# Substitutions at a Helical Minibinder's Interface with a Rubrerythrin Diiron-Binding Domain Protein

The target is a rubrerythrin diiron-binding domain-containing protein from the FCB group of bacteria.

Target sequence: MADQFNALEVLTMAIQIEQNGQEFYREASAAVDDAQVSTLLADLAKWEHGHESLFAAMKDELSEEEASGTAIDPYGESGMYLSVMADDHVFRQKTGGTPSEMVRGKSTDEIIDLAIRFEKDSLLFFLGLERLVTPRLGKERVYTVIDEEIGHISYLERQRNRLRG

Starting minibinder sequence: SREERRRLLERTREELRAAFRDFLADLRAIEDEGDEEAIAAAFEKFYDAVTEILDQFDERLRELDQ

Structure prediction before any mutation:
């Protein structure tokens, strides 16, 4: 049986993802020696803070029923998604420790690769979150986050190509 | 233009949604929830699709910036 979905729990996870991303990007910005990459990573940390604020607002807007209720999912897809995210190597097994530990001793290229992987993992999570957000909570806010994650990957890939090319 | 970039992002998002739906279908087809090889294959397939989708996004975006 698929795990029961709870909007409060998913939005709490979204906030944690954005907080972890902020710390990662700050540490990564300080660790790289390329000025363009350092600036991009610092800017990404600011964007993740904006995403955190957005999800916090959504969490505060939850009705009592929404905070304790089960998401409507006629095919069990949300439960499958949540089980994978809760049990899964996407975030738990791939953090590799604190953000400082993750960047320690890594080249700028390796840090960019970690950043791109983090953005793709986040994108996977937010694509699932989009399906679970009710019209009352405003799917457009989740669309904005997804669009920004797409842009983040594009910016990071441009820097990787510049350094390799 | 800003409007063209917005339409490109919307198209890209829809392609990502299709890839995500395929990912969920792959997970749903796994009979043994402890089948780590099948789970890893589903993730790899999704990440490969995302890479291809975003490579096309970047190409289209560069065309707009000319």
């Amino acid at each position: 049986m698929a795990d029961q979905f709870n909007a409060l729990e998913v939005l709490t996870m979204a906030i944690q993802i954005e907080q972890n991303g902020q710390e990662f990007y700050r540490e990564a910005s300080a660790a790289v020696d390329d000025a363009q990459v350092s600036t991009l990573l610092a800017d990404l940390a600011k964007w993740e803070h904006g995403h955190e604020s957005l999800f916090a607002a959504m969490k505060d807007e939850l009705s009592e029923e929404e905070a304790s209720g089960t998401a409507i999912d006629p095919y069990g897809e949300s439960g499958m998604y949540l089980s994978v995210m809760a049990d899964d190597h996407v975030f738990r097994q791939k953090t590799g420790g604190t953000p400082s530990e993750m960047v320690r001793g890594k080249s700028t290229d390796e840090i960019i690769d970690l950043a791109i992987r983090f953005e793709k993992d986040s994108l996977l999570f937010f694509l699932g979150l989009e399906r679970l957000v009710t019209p009352r909570l405003g799917k457009e806010r989740v669309y904005t986050v997804i669009d920004e994650e797409i842009g983040h990957i594009s910016y990071l890939e441009r820097q990787r190509n510049r350094l390799r090319g | 233009s800003r409007e063209e970039r917005r339409r490109l992002l919307e198209r890209t998002r829809e392609e990502l949604r299709a890839a995500f739906r395929d990912f969920l279908a792959d997970l749903r087809a796994i009979e043994d929830e402890g089948d780590e090889e099948a789970i890893a294959a589903a993730f790899e397939k999704f990440y490969d699709a995302v890479t291809e989708i975003l490579d096309q996004f970047d190409e289209r975006l560069r065309e707009l910036d000319q």

All structures and binding outcomes described here are computer predictions, and none were measured.

## L27E + L54E

The first mutant put glutamate at two leucine positions of the starting design, which served as the first reference: L27E in helix 1 and L54E in helix 2. It was predicted to destabilize the complex severely, so the reference stayed. L27 had packed on the target's M80 and V84, and L54 on the target's I150 and I153. Neither glutamate could be placed reliably in the model, so no new contacts can be read. A likely reason is that both substitutions set a negative charge against greasy target side chains.

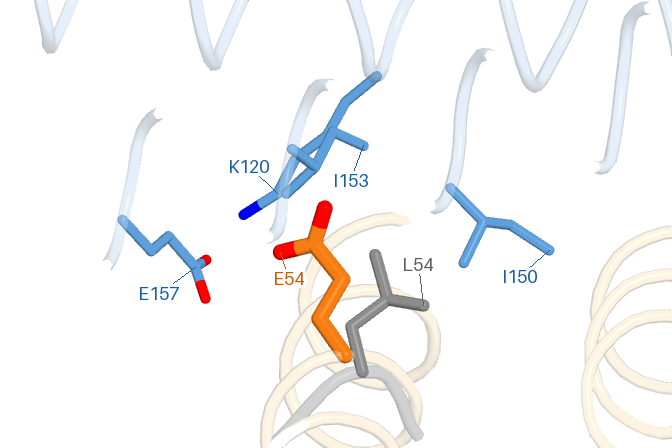
Close-up of L54E laid onto the earlier design's pose, with the old side chain in gray, the new one in orange and the target's K120, I150, I153 and E157 in blue. Each close-up shows one of several predicted models, with close polar atoms joined by dashes; the discussion ignores those that don't recur across predictions.

## Y47K + F57L

Both substitutions fell in helix 2: Y47K and F57L. Predicted binding was far weaker, and the reference was kept. In the reference, Y47 lay against the target's R117 and K120 and hydrogen-bonded to its D121, while F57 covered the target's I150. The model gave no trustworthy position for either new side chain. Lysine at 47 would bring a positive charge towards two positive target residues, which may have contributed; the share owed to F57L is unknown.

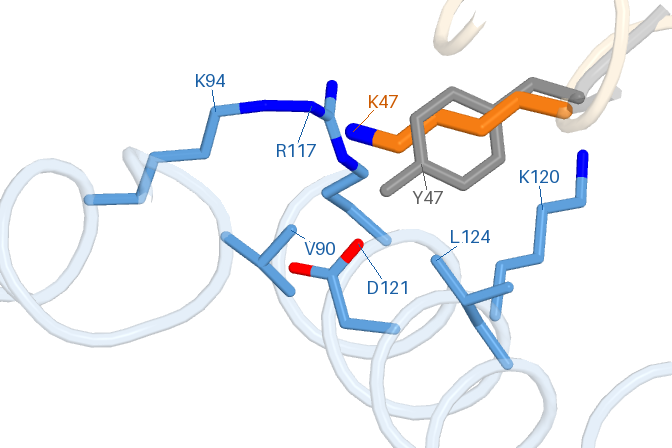
Close-up of Y47K laid onto the earlier design's pose, with the target's V90, K94, R117, K120, D121 and L124.

## F43N + D65Y

This mutant combined F43N, in the middle of helix 2, with D65Y, near that helix's end. The modelled interaction became much weaker, and the reference did not change. F43 had filled a hydrophobic patch made by the target's V84, M85, V90 and L124. N43 kept only V84 and added a hydrogen bond to the target's H89. Nearby, the binder's F20 and F23 both lost L124. Position 65 had only a marginal contact with the target's R158, and Y65 had none that lasted. Small, polar asparagine probably could not replace the greasy surface of phenylalanine.

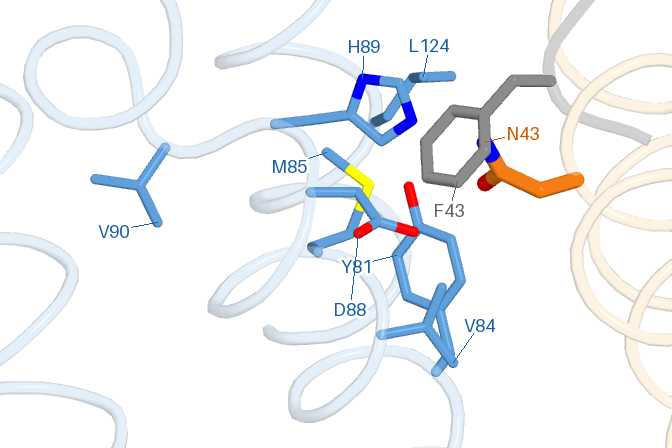
Close-up of F43N with the target's Y81, V84, M85, D88, H89, V90 and L124.

## R17E + L27A

Two helix 1 positions changed here, through R17E and L27A. Predicted affinity was clearly lower, so neither substitution was carried forward. R17 had formed a salt bridge with the target's E130; E17 left two negative charges near each other. At position 27, alanine only grazed the target's M80, whereas leucine had packed on both M80 and V84. Charge repulsion at 17 and lost hydrophobic contact at 27 both fit the result, but the pair cannot be separated.

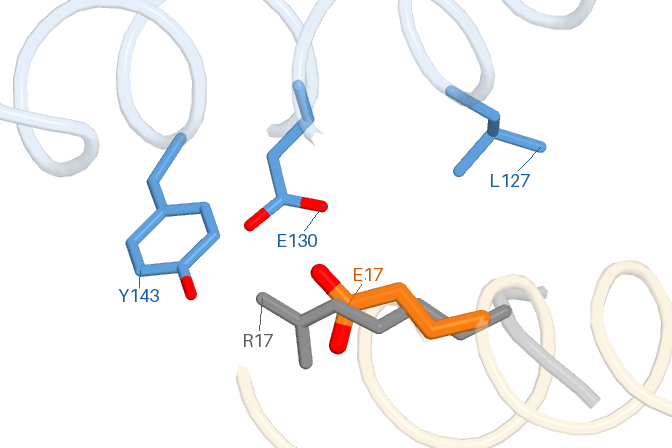
Close-up of R17E with the target's L127, E130 and Y143.

## F46W + L54W

Tryptophan replaced two helix 2 residues, as F46W and L54W. The mutant was predicted to bind more weakly by a plain margin, and the reference remained. W46 exchanged the target's L127 for Y81 while holding L124. W54 kept I153, lost I150, and gained K120 and L123. Helix 1 paid for this: the binder's L9 lost the target's D147, T12 lost I150 and R13 lost Y143. Perhaps the bulk of the two tryptophans disturbed the fit of the neighboring helix.

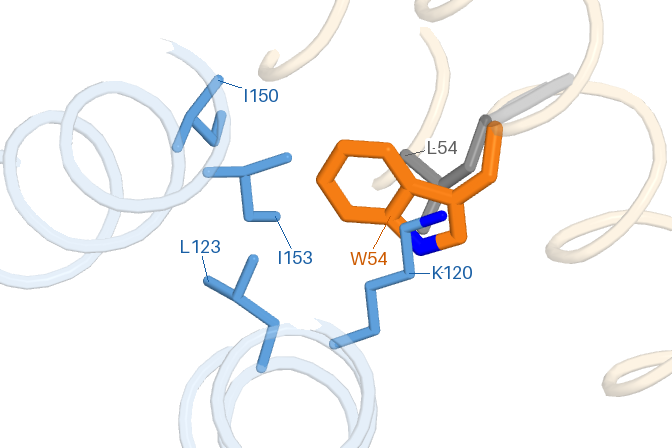
Close-up of L54W, with the old binder laid onto the new pose, and the target's K120, L123, I150 and I153.

## L24F + D58A

The next mutant paired L24F in helix 1 with D58A in helix 2. It was predicted to destabilize the complex by a large margin, leaving the reference as it was. L24 had packed on the target's R131, while F24 sat against the target's E77 instead. D58 had hydrogen-bonded to the target's S154, and A58 had no lasting contact at all. Alanine's side chain cannot hydrogen-bond, which may account for part of the loss, though these contacts alone do not explain its size.

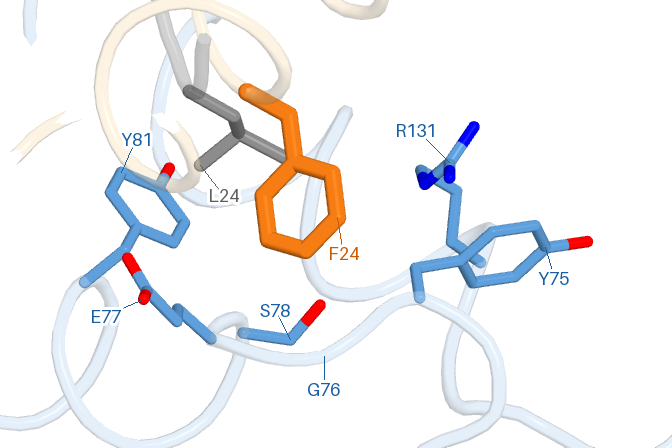
Close-up of L24F with the target's Y75, G76, E77, S78, Y81 and R131.

## F20Y + I39L

Here F20Y in helix 1 was joined by I39L in helix 2. Predicted binding was essentially unchanged, so the reference was retained. Y20 kept every contact F20 had made, with the target's Y81, L124, L127, G128 and R131. Position 39 had no steady target contact before or after. Tyrosine is aromatic and close to phenylalanine in size, which probably explains the even result. Two contacts elsewhere did vanish: the binder's L24 with R131 and its F43 with V90.

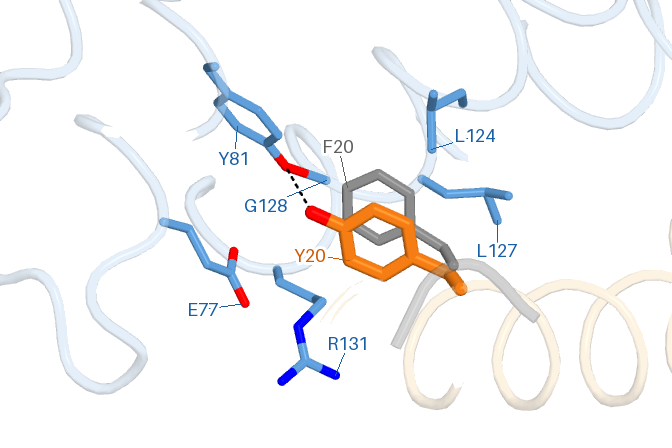
Close-up of F20Y with the target's E77, Y81, L124, L127, G128 and R131.

## L16R + I39N

In this mutant, L16R changed helix 1 and I39N changed helix 2. The modelled interaction weakened greatly, and the reference stood. L16 had been surrounded by the target's L123, L127 and I150, while I39 had no steady contact with the target. Neither replacement had a dependable position in the model. The probable difficulty is at 16, where a long, charged arginine would meet three hydrophobic residues, but I39N cannot be ruled out as a contributor.

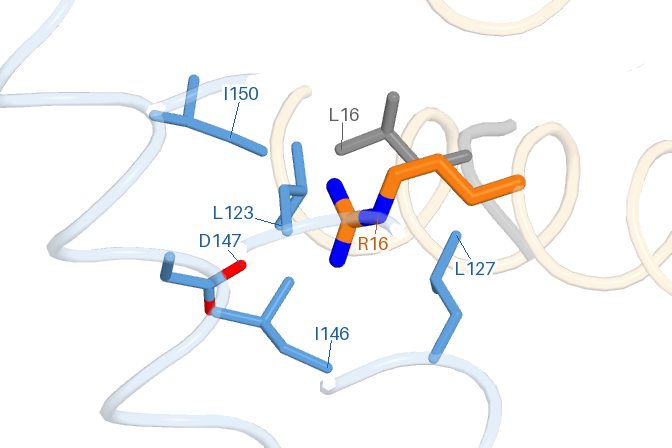
Close-up of L16R with the target's L123, L127, I146, D147 and I150.

## R17K + F46Y

This mutant joined R17K in helix 1 to F46Y in helix 2. It was predicted to stabilize the complex by a clear margin, and it became the new reference. K17 gave up the salt bridge that R17 had made with the target's E130 and hydrogen-bonded to the target's Y143 instead. Y46 still packed on the target's L124, and its side chain also hydrogen-bonded to that residue's backbone. The tyrosine hydroxyl, which phenylalanine lacks, may have helped, but the two substitutions were not tested apart.

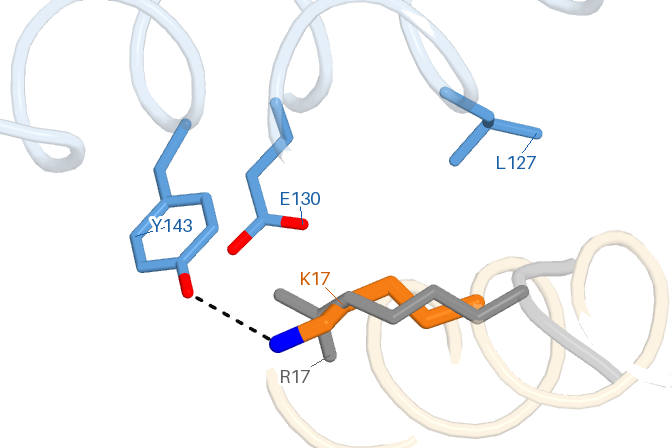
Close-up of R17K with the target's L127, E130 and Y143.

## R13V + D58N

Starting from the new reference, the next mutant carried R13V in helix 1 and D58N in helix 2. Predicted affinity was plainly lower, and both substitutions were dropped. R13 had packed on the target's Y143, I146 and D147 and formed a salt bridge with D147; V13 touched only Y143. N58 preserved the hydrogen bond to the target's S154 and removed a negative charge from near E157. The missing salt bridge at 13 is therefore a plausible cause, since valine has no charge to offer D147.

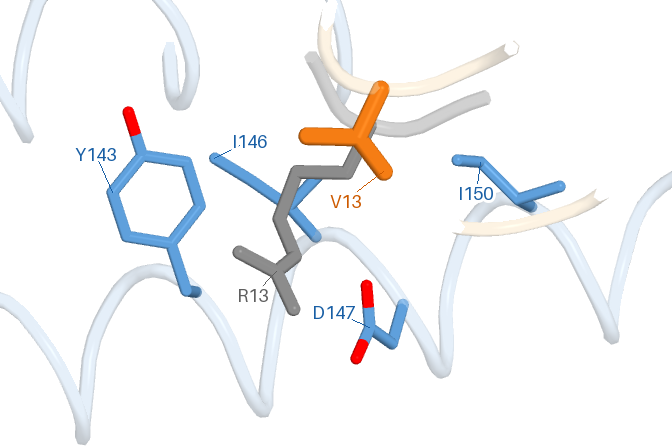
Close-up of R13V with the target's Y143, I146, D147 and I150.

## R13E + L24I

Both changes, R13E and L24I, were in helix 1. The complex was predicted to be strongly destabilized, so the reference was unchanged. E13 kept contact with the target's Y143 but placed its negative charge near the target's D147, where R13 had formed a salt bridge. I24 held on to the target's E77 and traded R131 for Y81. Turning attraction into repulsion at position 13 fits the large drop, although L24I may have added to it.

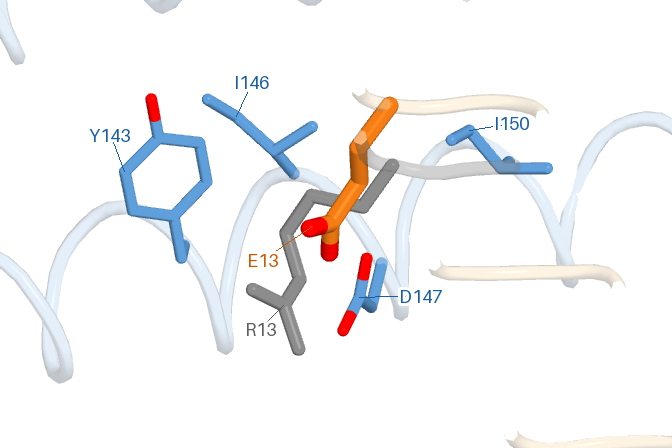
Close-up of R13E with the target's Y143, I146, D147 and I150.

## L9N + R13K

Two neighboring contact positions of helix 1 changed together, through L9N and R13K. Predicted binding was much weaker, and the reference held. N9 still packed on the target's I150 and gained a hydrogen bond to S154, but it lost D147. K13 kept the salt bridge with D147 and reached I150, while losing Y143 and I146. Elsewhere, the binder's K17 lost its hydrogen bond to Y143. Charge at 13 was preserved, so it cannot explain the drop; swapping greasy leucine for polar asparagine at 9 might, in part.

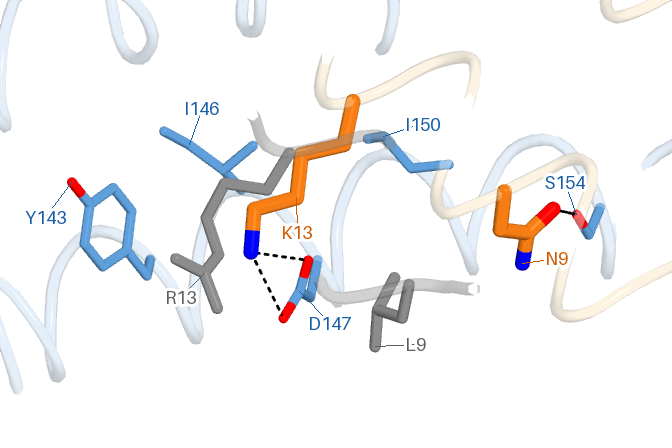
Close-up of L9N and R13K with the target's Y143, I146, D147, I150 and S154.

## L9V + F20Q

This mutant again changed helix 1 twice, with L9V and F20Q. Predicted binding was clearly stronger, and the mutant became the reference. V9 kept the target's D147 but no longer packed on I150, a contact that the binder's T12 picked up. Q20 stayed against the target's Y81 and L127, lost G128 and R131, and hydrogen-bonded through its side chain to the backbone of L127. That polar contact, unavailable to phenylalanine, may have favored glutamine; how much L9V added is unknown.

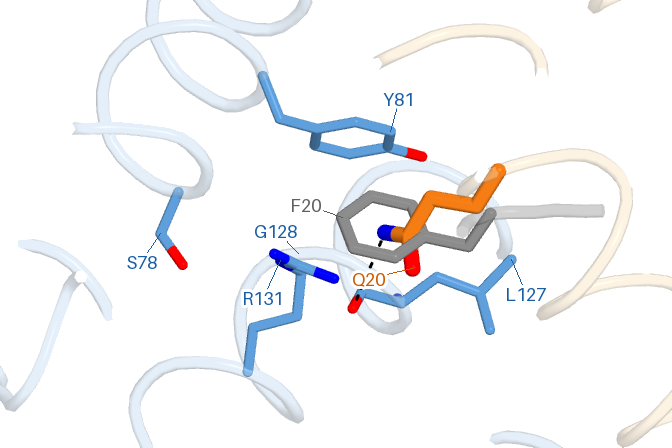
Close-up of F20Q with the target's S78, Y81, L127, G128 and R131.

## L16F + L54I

One hydrophobic residue in each helix was exchanged for another: L16F in helix 1 and L54I in helix 2. The mutant was predicted to bind less strongly, by a plain margin, and was not adopted. F16 kept the target's I150 but swapped L123 for L127. I54 held L123 and I153 and lost K120 and I150. The binder's K17 also lost a salt bridge with the target's E130. Phenylalanine is bulkier than leucine, so crowding at 16 is possible, but the pairing leaves this open.

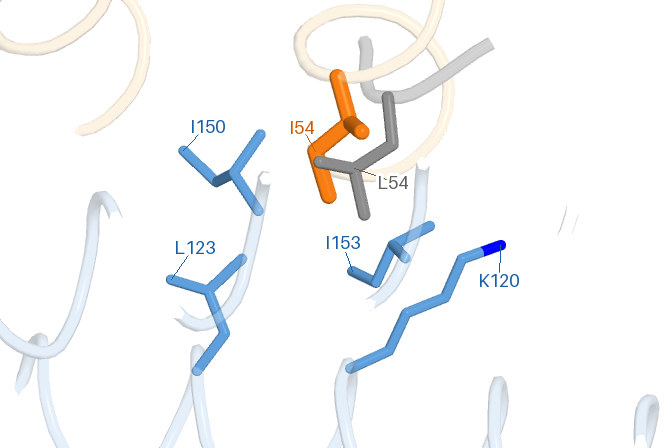
Close-up of L54I with the target's K120, L123, I150 and I153.

## L24V + R62Y

L24V in helix 1 was combined with R62Y, late in helix 2. Predicted affinity was level with the reference, which therefore stayed in place. V24 packed on the target's E77 and Y81, just as L24 had. R62 had only slight contact with the target's R158 and N161, and Y62 had no more than a slight one with R158. Valine is also hydrophobic, and position 62 had little to lose, so an unchanged result is reasonable.

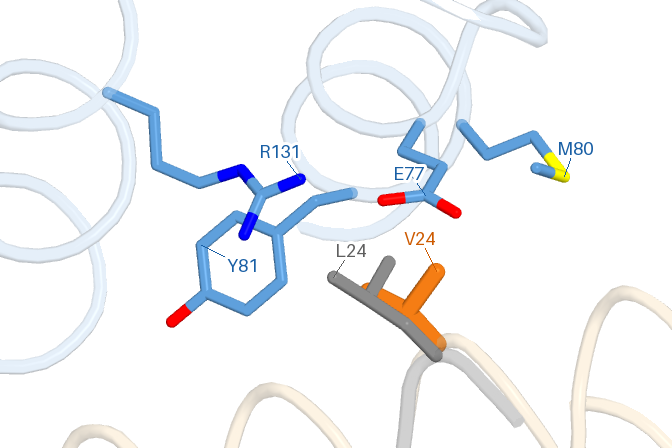
Close-up of L24V with the target's E77, M80, Y81 and R131.

## F43Q + D65Y

Both substitutions were in helix 2: F43Q and D65Y. The modelled interaction was far weaker, and the reference was kept. F43 had packed on the target's V84, M85, V90 and L124; Q43 kept only V84 and gained a hydrogen bond to D88. At position 65, the reference's salt bridge with the target's R158 gave way to packing by tyrosine on the same residue. Polar glutamine was probably a poor substitute in a hydrophobic patch, while the lost salt bridge may also have counted.

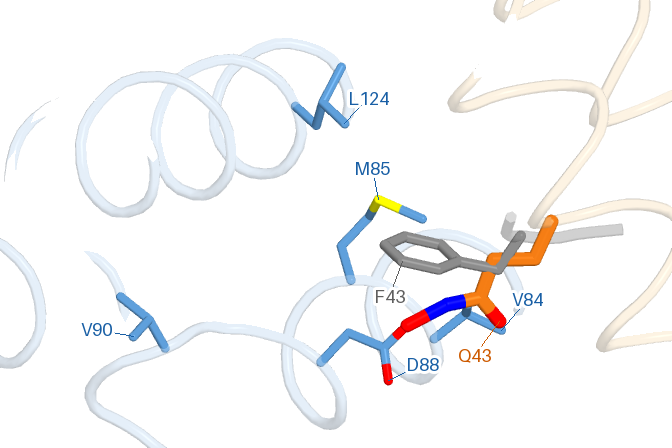
Close-up of F43Q with the target's V84, M85, D88, V90 and L124.

## L16M + F23W

L16M and F23W both altered helix 1. The complex was predicted to be moderately destabilized, so neither substitution was kept. M16 retained the target's L123 and I150 and even added L127. W23 kept Y81 but lost V84, and the binder's D58 lost its salt bridge with the target's R158. Tryptophan's extra bulk might have upset the packing at 23, but the contacts do not settle the cause.

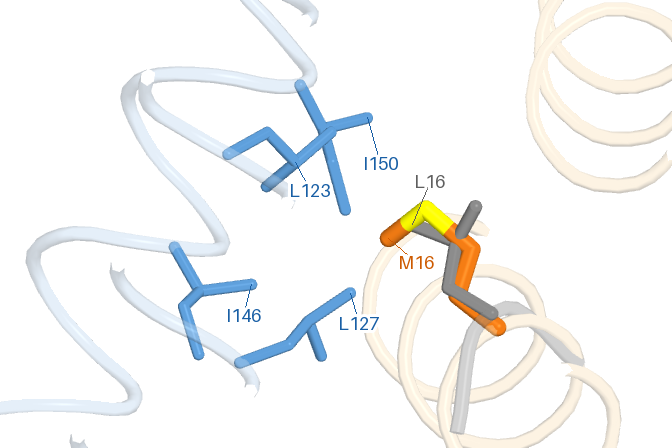
Close-up of L16M with the target's L123, L127, I146 and I150.

## The final design

The best design overall was the reference carrying L9V, R17K, F20Q and F46Y. Its predicted binding was far stronger than that of the starting design. In its modelled complex, K17 both formed a salt bridge with the target's E130 and hydrogen-bonded to Y143.

Final minibinder sequence: SREERRRLVERTREELKAAQRDFLADLRAIEDEGDEEAIAAAFEKYYDAVTEILDQFDERLRELDQ

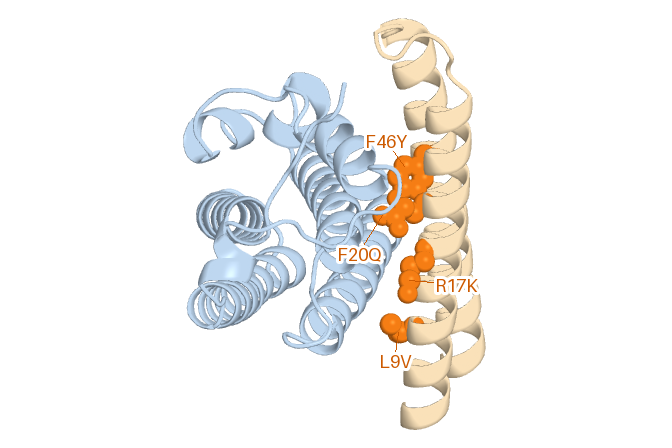
The whole final complex, with the target in pale blue, the binder in pale orange and the side chains that differ from the start shown as orange spheres.

## What this target wants from a binder

Every mutant carried two substitutions, so these lessons are what the predictions favored, not proven effects of single residues.

The hydrophobic core favored greasy side chains of the right size. Phenylalanine at 43 suited the target's V84, M85, V90 and L124, and both polar replacements coincided with large losses. Leucine was the best residue tried at 16, 27 and 54. Charge did badly at all three, and changes of size or shape did no better.

Charge had to match its surroundings. Arginine at 13 faced the target's D147, and glutamate there looked especially unfavorable. A positive residue at 17 suited E130, with lysine present in the best design. Tyrosine at 47 lay by R117 and K120, where added positive charge seems unwise. Aspartate at 58 was favored beside S154 and R158.

Polar groups paid off at the rim of greasy patches when they kept some packing and found a partner: tyrosine at 46, near L124 and Y81, and glutamine at 20, near L127. Valine at 9 arrived with that glutamine, so its own value is uncertain. Position 24 accepted valine, while 39 and 62 made little contact and offered little to gain.

The predictions advise against burying charge among leucines and isoleucines, placing like charges together, or trading a well-packed side chain for a lone hydrogen bond.